Sequence changes in a minibinder for a bacterial MBL fold metallo-hydrolase

Target, the MBL fold metallo-hydrolase: MKITWFGHACFALEMEGKTIVTDPFDESVGYPIPNVTADVVTESHQHFDHNAHHLVKGNFRVIDRPGAYTVNGVKIKGVETFHDPSHGRERGKNIVFVFEGEGIKVCHLGDLGHVLTPAQVEEIGEIDVLLVPVGGTYTIGPKEAKEVADLLNAKVIIPMHYKTKYLKFNLLPVDDFLKLFDSYERVGNILELFEKPKERKVVVMEVQ

Starting binder: MRYSEFKRLSEEEQREVIYEKIEEMREMMGEDIDEDLLLYVTYADIFYDEPELRYNEAVLAEFKELWDEVYEEFMADR

Structure prediction before any mutation:
Amino acid sequence: MKITWFGHACFALEMEGKTIVTDPFDESVGYPIPNVTADVVTESHQHFDHNAHHLVKGNFRVIDRPGAYTVNGVKIKGVETFHDPSHGRERGKNIVFVFEGEGIKVCHLGDLGHVLTPAQVEEIGEIDVLLVPVGGTYTIGPKEAKEVADLLNAKVIIPMHYKTKYLKFNLLPVDDFLKLFDSYERVGNILELFEKPKERKVVVMEVQ
Amino acid sequence: MRYSEFKRLSEEEQREVIYEKIEEMREMMGEDIDEDLLLYVTYADIFYDEPELRYNEAVLAEFKELWDEVYEEFMADR
Repeated sequence: MKITWFGHACFALEMEGKTIVTDPFDESVGYPIPNVTADVVTESHQHFDHNAHHLVKGNFRVIDRPGAYTVNGVKIKGVETFHDPSHGRERGKNIVFVFEGEGIKVCHLGDLGHVLTPAQVEEIGEIDVLLVPVGGTYTIGPKEAKEVADLLNAKVIIPMHYKTKYLKFNLLPVDDFLKLFDSYERVGNILELFEKPKERKVVVMEVQ
Repeated sequence: MRYSEFKRLSEEEQREVIYEKIEEMREMMGEDIDEDLLLYVTYADIFYDEPELRYNEAVLAEFKELWDEVYEEFMADR
């Protein structure tokens, strides 16, 4: 399995010989537009910085609703949550996606606006890799992000949706999240997983 | 929303949609956001259902006429 970070909430997940692109952004967000071909695009919610599938290459299926999906051996589960702590009244709904392939489960929280309920934790199930927003403002902040990672018993924790030199949004820097952990590791823009992770660790990815 | 839905709103309703979106985008991106960028992100987020509109110069120019008036009002209120 290969995980590539393009910035914000946009990743390429390569598993089972397929490429899944998550929450693609457009030029206004500040990152270089990814040059990526997808078999599947997932969109956690409908905002300009998460639904730019028109810039993604390929003949792909867009998945933007809760439910269970199978695409050529990749299992995808969408769990309904909210983009605010007020049950979606302010910012609407958000879909948490769980991707299962090669014996590894990757969870993308989108722009989650609240700590998960026990029912949502149960529906999401056990996960290996967590892609978690840490930037605050319109998502959970650093403390809630750590709490969600604990509730899901995540092994590899990858912060996303935070202030970088590229981003034109005013969000918290990743350092505010990293301060909550004893250690973390930095990697490039690609993370390869050959087996189910066994150790809990925070992995900070770079943008390509 | 779609642009056709927006055009069916009264002018007062159109102005309210724009005003609220300007406020939202400034809160998210900062009060010092470049005006041209603010125009674009308000346009793109209002019409999220039609991503192809982001490249339609004629529609953007039409939207900008009303947006400029609302932006002037918004800034005067501050």

All structures here are computed, and the effect of each mutation is inferred from a model's assessment of the interface rather than measured.

Variant 1. Asp45Glu + Pro51Ala gives weaker predicted binding than the starting binder, our first parent sequence. In the parent, Asp45 of helix 3 hydrogen-bonds to the target's His47 and Phe48 backbone, while Pro51 of helix 4 rests against target His54. The variant cannot be placed reliably, so its contacts are unknown. Glutamate's extra length or the loss of proline's rigidity could be responsible.

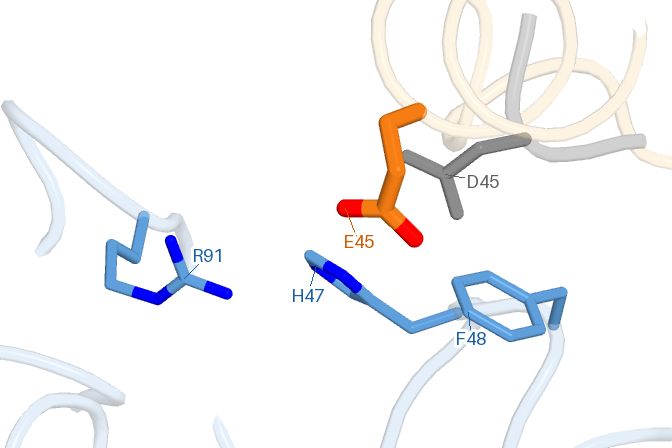
Asp45Glu near target His47, Phe48 and Arg91, with the old side chain in gray, the new one in orange and target residues in blue. Each close-up shows one of several predicted models, with close polar atoms joined by dashes; the discussion ignores those that don't recur across predictions.

Variant 2. With Glu27Lys + Tyr48Lys, predicted binding is essentially unchanged. Position 27, in helix 2, trades a hydrogen bond to target Tyr138 for a backbone bond to target Asn170. Loop residue 48 leaves target Gln46 and, as lysine, hydrogen-bonds to target His47, while binder Asp45 loses its hydrogen bonds to the target. Gains and losses appear to cancel, and the parent stays.

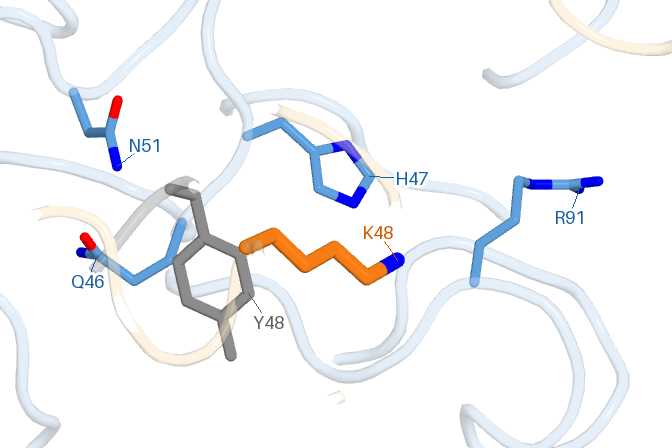
Tyr48Lys with target Gln46, His47, Asn51 and Arg91.

Variant 3. Arg54Phe + Tyr55Arg leaves predicted binding about the same. In helix 4, Arg54 forms a salt bridge with target Asp26, hydrogen-bonds to target Asn51 and lies against target Phe48 and His54. Phenylalanine keeps only the Phe48 contact. Arg55 still meets target His54, but without tyrosine's hydrogen bond. The binder shifts, and its Glu24 pairs with target Arg91, which may offset the losses. Neither mutation is kept.

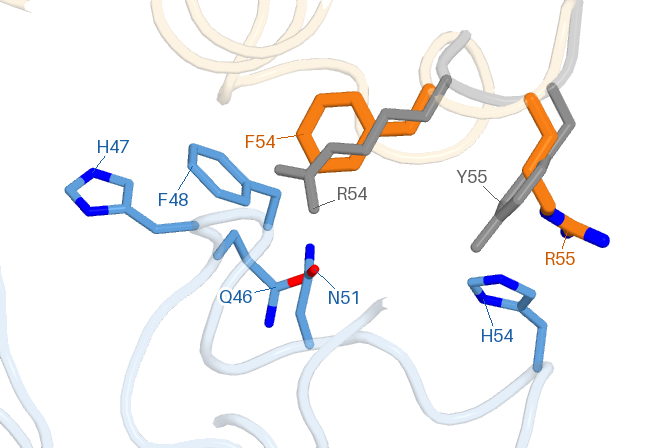
Arg54Phe + Tyr55Arg near target Phe48, Asn51 and His54, with the parent binder laid onto the variant's pose.

Variant 4. Predicted binding is reduced by Met29Ala + Val41Ala. The parent's Met29, in the loop after helix 2, lies against target Lys168 and Phe169, and Val41 of helix 3 covers target Phe48. The model finds no dependable arrangement for the variant. Alanine is probably too small to preserve this nonpolar contact, though we cannot tell which position matters more.

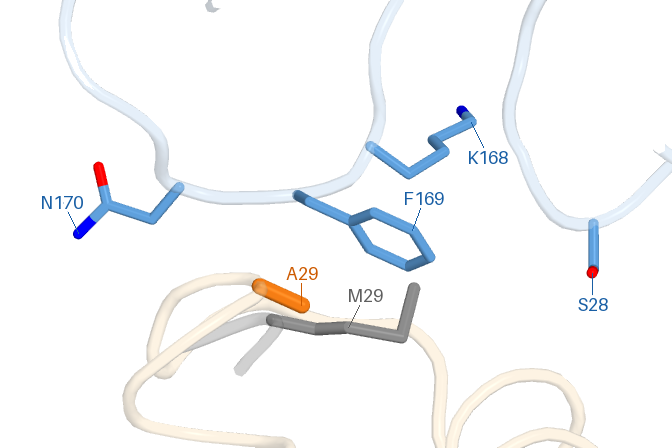
Met29Ala beside target Ser28, Lys168, Phe169 and Asn170.

Variant 5. Glu24His + Tyr55Ala makes little difference to predicted binding. Position 24, in helix 2, loses its backbone hydrogen bond to target Tyr138 and only grazes that residue and Arg91. Ala55 no longer reaches target His54. Elsewhere, binder Tyr40 and Ala44 settle against target Asp26 and Phe48, respectively. Neither original side chain seems essential, but the parent is retained.

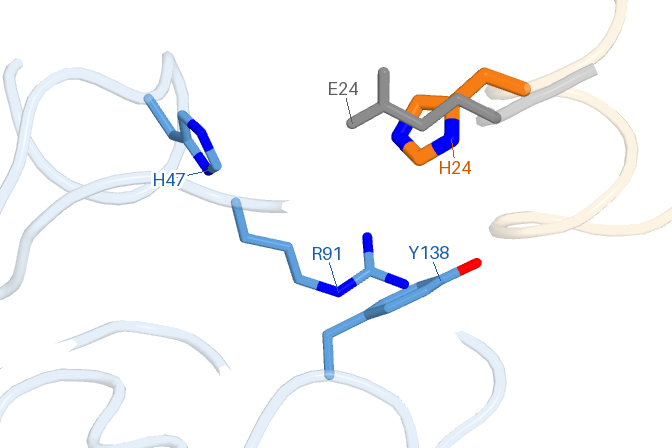
Glu24His with target His47, Arg91 and Tyr138.

Variant 6. For Met28Trp + Arg54Gln, predicted binding is about level with the parent sequence. Met28 of helix 2 sits among the target's aromatic Phe48, Tyr138 and Phe169 and makes a backbone hydrogen bond with Asn170. In a shifted pose, tryptophan keeps all of these except Phe48. Gln54 preserves the bond to target Asn51 but, being neutral, cannot form the salt bridge. Both mutations appear tolerated, and neither is adopted.

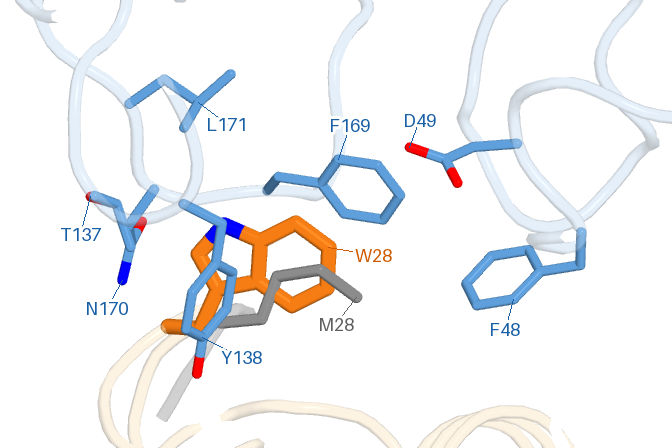
Met28Trp among target Phe48, Tyr138, Phe169 and Asn170.

Variant 7. Asp45Phe + Pro51Ile weakens predicted binding. Phenylalanine cannot reproduce aspartate's hydrogen bonds to target His47 and Phe48, and isoleucine replaces the compact ring beside target His54. The variant's placement is too uncertain to read. Since variants 2 and 3 lose those hydrogen bonds at no net cost, added bulk or the loss of proline seems the likelier explanation.

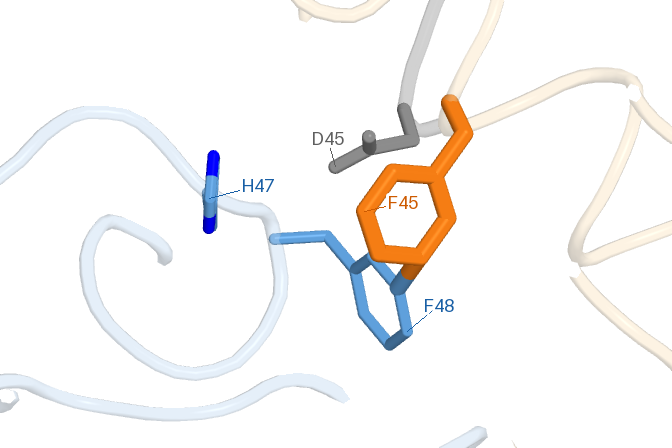
Asp45Phe next to target His47 and Phe48.

Variant 8. Leu37Tyr + Tyr48Gln also reduces predicted binding. In the parent, Leu37 of helix 3 only brushes target Ser28 and Lys168, and Tyr48 leans on target Gln46. No trustworthy complex emerges for the variant. Position 48 has already accepted lysine, so suspicion falls on the bulky ring at 37, although it is not tested alone.

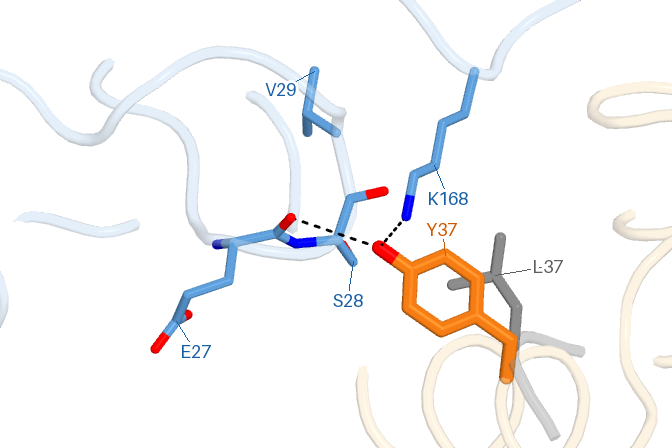
Leu37Tyr near target Glu27, Ser28, Val29 and Lys168.

Variant 9. Predicted binding is weaker with Ala44Phe + Arg54Lys. The parent's Ala44, in helix 3, is just within reach of target Phe48, so a large ring there may crowd the interface. Lysine keeps the charge that pairs Arg54 with target Asp26 but offers fewer hydrogen-bond donors. The model cannot settle on a position for this binder, leaving both explanations open.

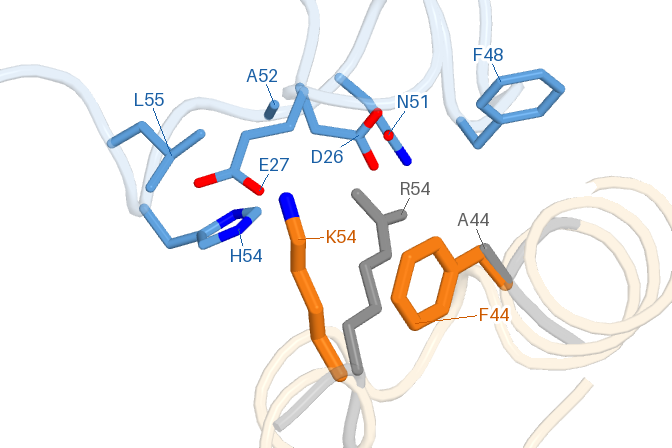
Arg54Lys + Ala44Phe near target Asp26, Phe48, Asn51 and His54, with the variant laid onto the parent's pose.

Variant 10. With Arg54Lys + Tyr55Leu, predicted binding is stronger. Of arginine's contacts, Lys54 keeps only the hydrogen bond to target Asn51, and Leu55 lies against target His54 without tyrosine's hydrogen bond. The gains are elsewhere: the backbones of binder Glu27 and Met28 form new bonds to target Asn170, and binder Tyr40 closes on target Asp26, while binder Asp45 loses its bonds. Smaller side chains on helix 4 may let the rest seat better, though the contacts alone do not establish this. The result also points to Phe44 as the likelier problem in variant 9. Both mutations enter the parent sequence.

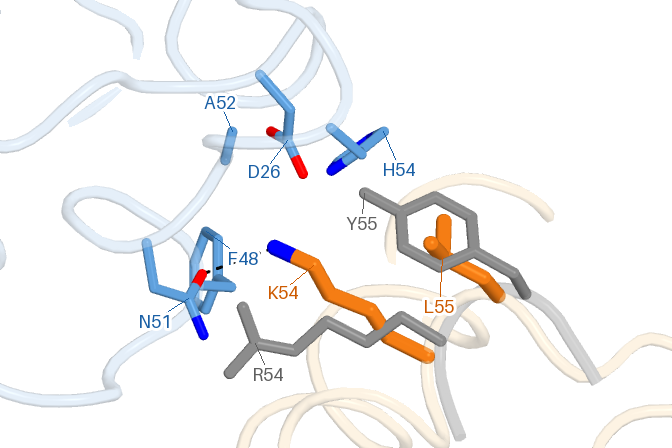
Arg54Lys + Tyr55Leu near target Asp26, Phe48, Asn51 and His54, with the earlier binder laid onto the variant's pose.

Variant 11. Met29Phe + Leu55Ile lowers predicted binding relative to this new parent. Where Met29 meets only target Phe169, phenylalanine also reaches target Phe48 and Lys168. Ile55 still touches target His54, and binder Lys54 gains a salt bridge to target Asp26, but binder Glu27 loses its backbone bond to target Asn170. The added contacts do not explain the decline. One possibility is that isoleucine, branched close to the backbone, suits helix 4 less well than leucine.

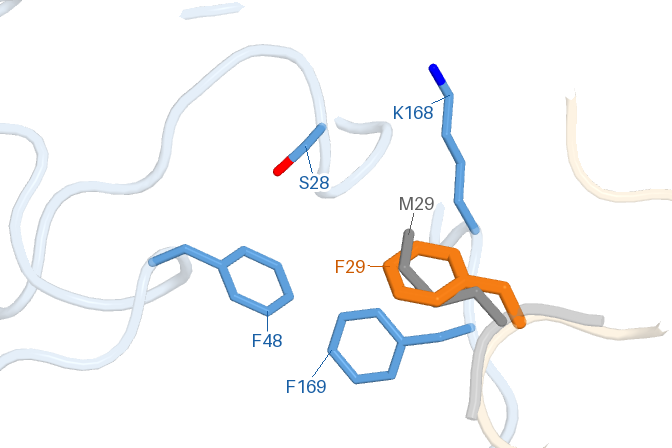
Met29Phe with target Ser28, Phe48, Lys168 and Phe169.

Variant 12. Predicted binding is improved by Gly30Thr + Ile33Val. Both positions are in the loop after helix 2, where Gly30 only skims target Asn170 and Ile33 has no lasting target contact. Thr30 now makes a backbone-to-backbone hydrogen bond with target Lys168, and both new side chains rest against that lysine. Binder Met29 also regains a backbone bond to target Asn170. Replacing flexible glycine may steady the loop against the target, though either mutation could contribute. Both are carried forward.

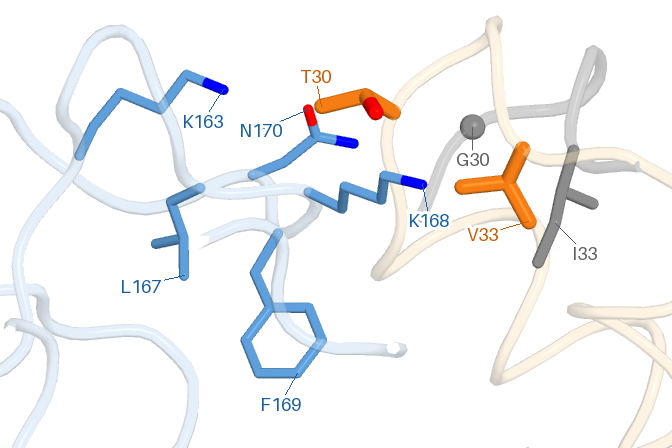
Gly30Thr + Ile33Val beside target Lys163, Lys168, Phe169 and Asn170.

Variant 13. Met28Ile + Leu55Asn results in weaker predicted binding. Ile28 keeps target Tyr138 and the backbone pairing with Asn170, but loses methionine's contacts with Phe48 and Phe169. Polar Asn55 hardly reaches target His54. New bonds from binder Glu24 to target Arg91 and Tyr138 do not make up the difference. Isoleucine is plausibly too short to span the aromatic patch, although the loss at 55 may also count.

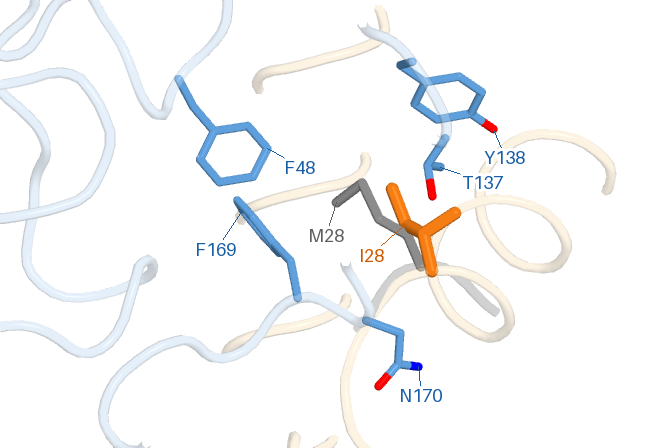
Met28Ile among target Phe48, Tyr138, Phe169 and Asn170.

Variant 14. Predicted binding is far weaker for Thr30Gly + Leu37His. The mutations remove the threonine that lies along target Lys168 and the leucine that now contacts target Ser28 and Lys168. The variant has no credible placement. Earlier parents dock with Gly30, so the reversion is unlikely to be the whole story. Histidine, like tyrosine in variant 8, may fit poorly at 37.

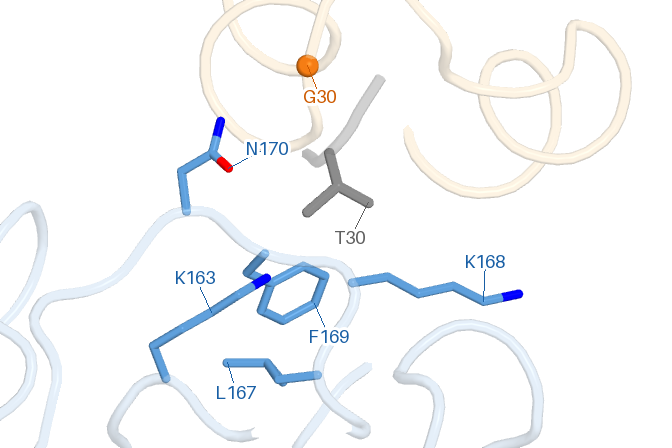
Thr30Gly near target Lys163, Lys168, Phe169 and Asn170.

Variant 15. Met29Phe + Tyr48Val strengthens predicted binding. Phe29 keeps methionine's contact with target Phe169 and backbone bond to Asn170, and adds contact with Lys168. Val48 meets target Gln46 and His47, just as tyrosine does. Binder Thr30 now also touches target Lys163 and Phe169 and gains a hydrogen bond to the Lys168 backbone, while binder Val33 loses its contact. Met29Phe is also part of the weaker variant 11, so its effect may depend on the remodelled loop, or the accompanying mutations may decide both outcomes. This variant becomes the parent sequence.

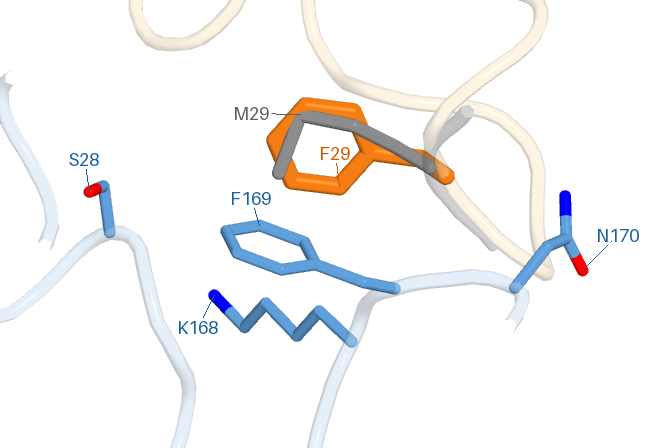
Met29Phe beside target Ser28, Lys168, Phe169 and Asn170.

Variant 16. With Met28Val + Thr30Tyr, predicted binding is greatly reduced. In the parent, Met28 spans the target's aromatic patch, and Thr30 nestles against target Lys163, Lys168, Phe169 and Asn170. The model cannot dock the variant with any certainty. Valine is probably too short for the first site, and tyrosine may be too large for the second.

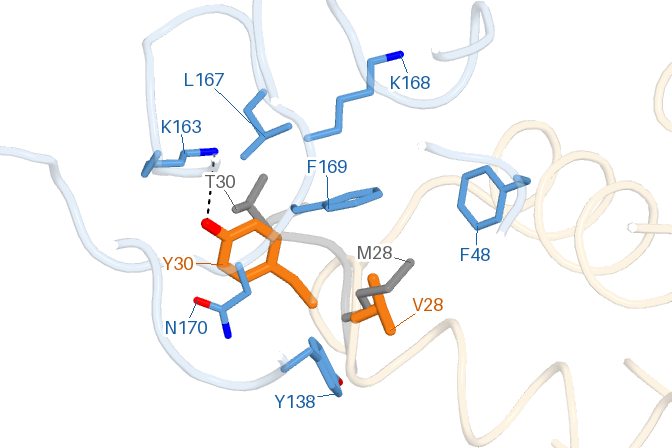
Thr30Tyr + Met28Val near target Phe48, Tyr138, Lys163, Lys168, Phe169 and Asn170.

Variant 17. Tyr43Phe + Val48Tyr gives weaker predicted binding. Position 43, in helix 3, makes no sustained target contact with either ring, and both residues at 48 lie against target Gln46 and His47. The contacts therefore offer no explanation. Valine may suit the loop better, or the hydroxyl of Tyr43 may matter within the binder.

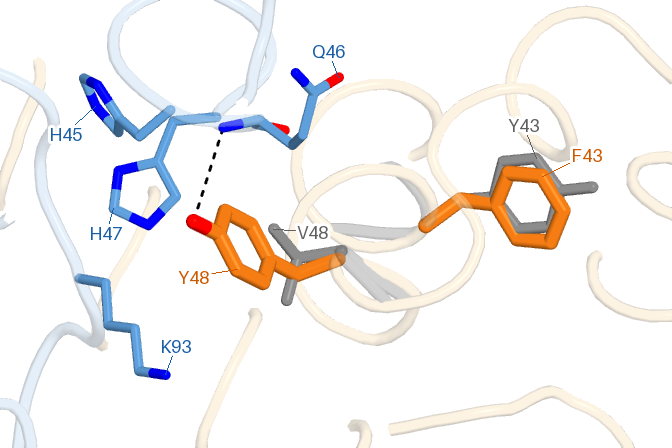
Val48Tyr + Tyr43Phe with target His45, Gln46, His47 and Lys93.

The best design is variant 15, which carries Met29Phe + Gly30Thr + Ile33Val + Tyr48Val + Arg54Lys + Tyr55Leu. Its predicted binding is far stronger than that of the starting binder, and its interface is modelled with confidence.

Final binder: MRYSEFKRLSEEEQREVIYEKIEEMREMFTEDVDEDLLLYVTYADIFVDEPELKLNEAVLAEFKELWDEVYEEFMADR

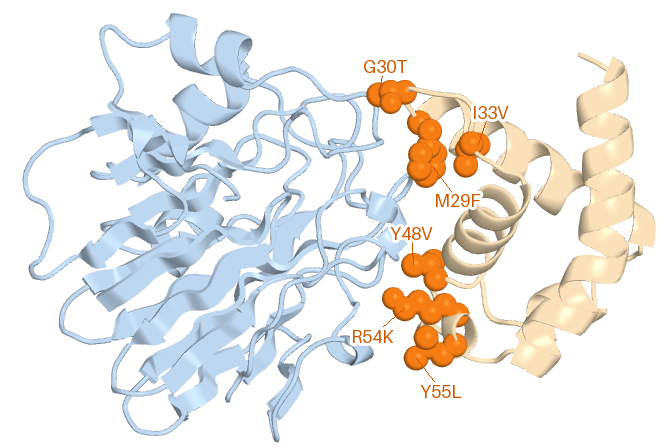
The whole final complex, with the target in pale blue, the binder in pale orange and the side chains that differ from the start as orange spheres.

The predictions favor a binder that fits closely along the target's Lys168 to Asn170 loop, with binder residues 27 to 30 supplying backbone hydrogen bonds. Position 28 appears to need a long or large hydrophobic side chain, such as methionine, to reach across the target's aromatic patch. A substantial nonpolar residue at 29 and a compact threonine at 30 complete this part of the interface.

On helix 3, the favored arrangement has Val41 and small Ala44 against target Phe48, Leu37 against target Ser28, and Tyr40 hydrogen-bonded to target Asp26. Further along, binder Val48 and Pro51 meet target Gln46, Lys54 donates a hydrogen bond to target Asn51, and Leu55 covers target His54. The starting salt bridge to target Asp26 appears dispensable.

Because every mutation is tested with a partner, the cautions are inferences. The predictions disfavor short, branched residues at 28, rings at 30, 37 or 44, trimming 29 and 41 to alanine, and replacing Asp45 and Pro51 together.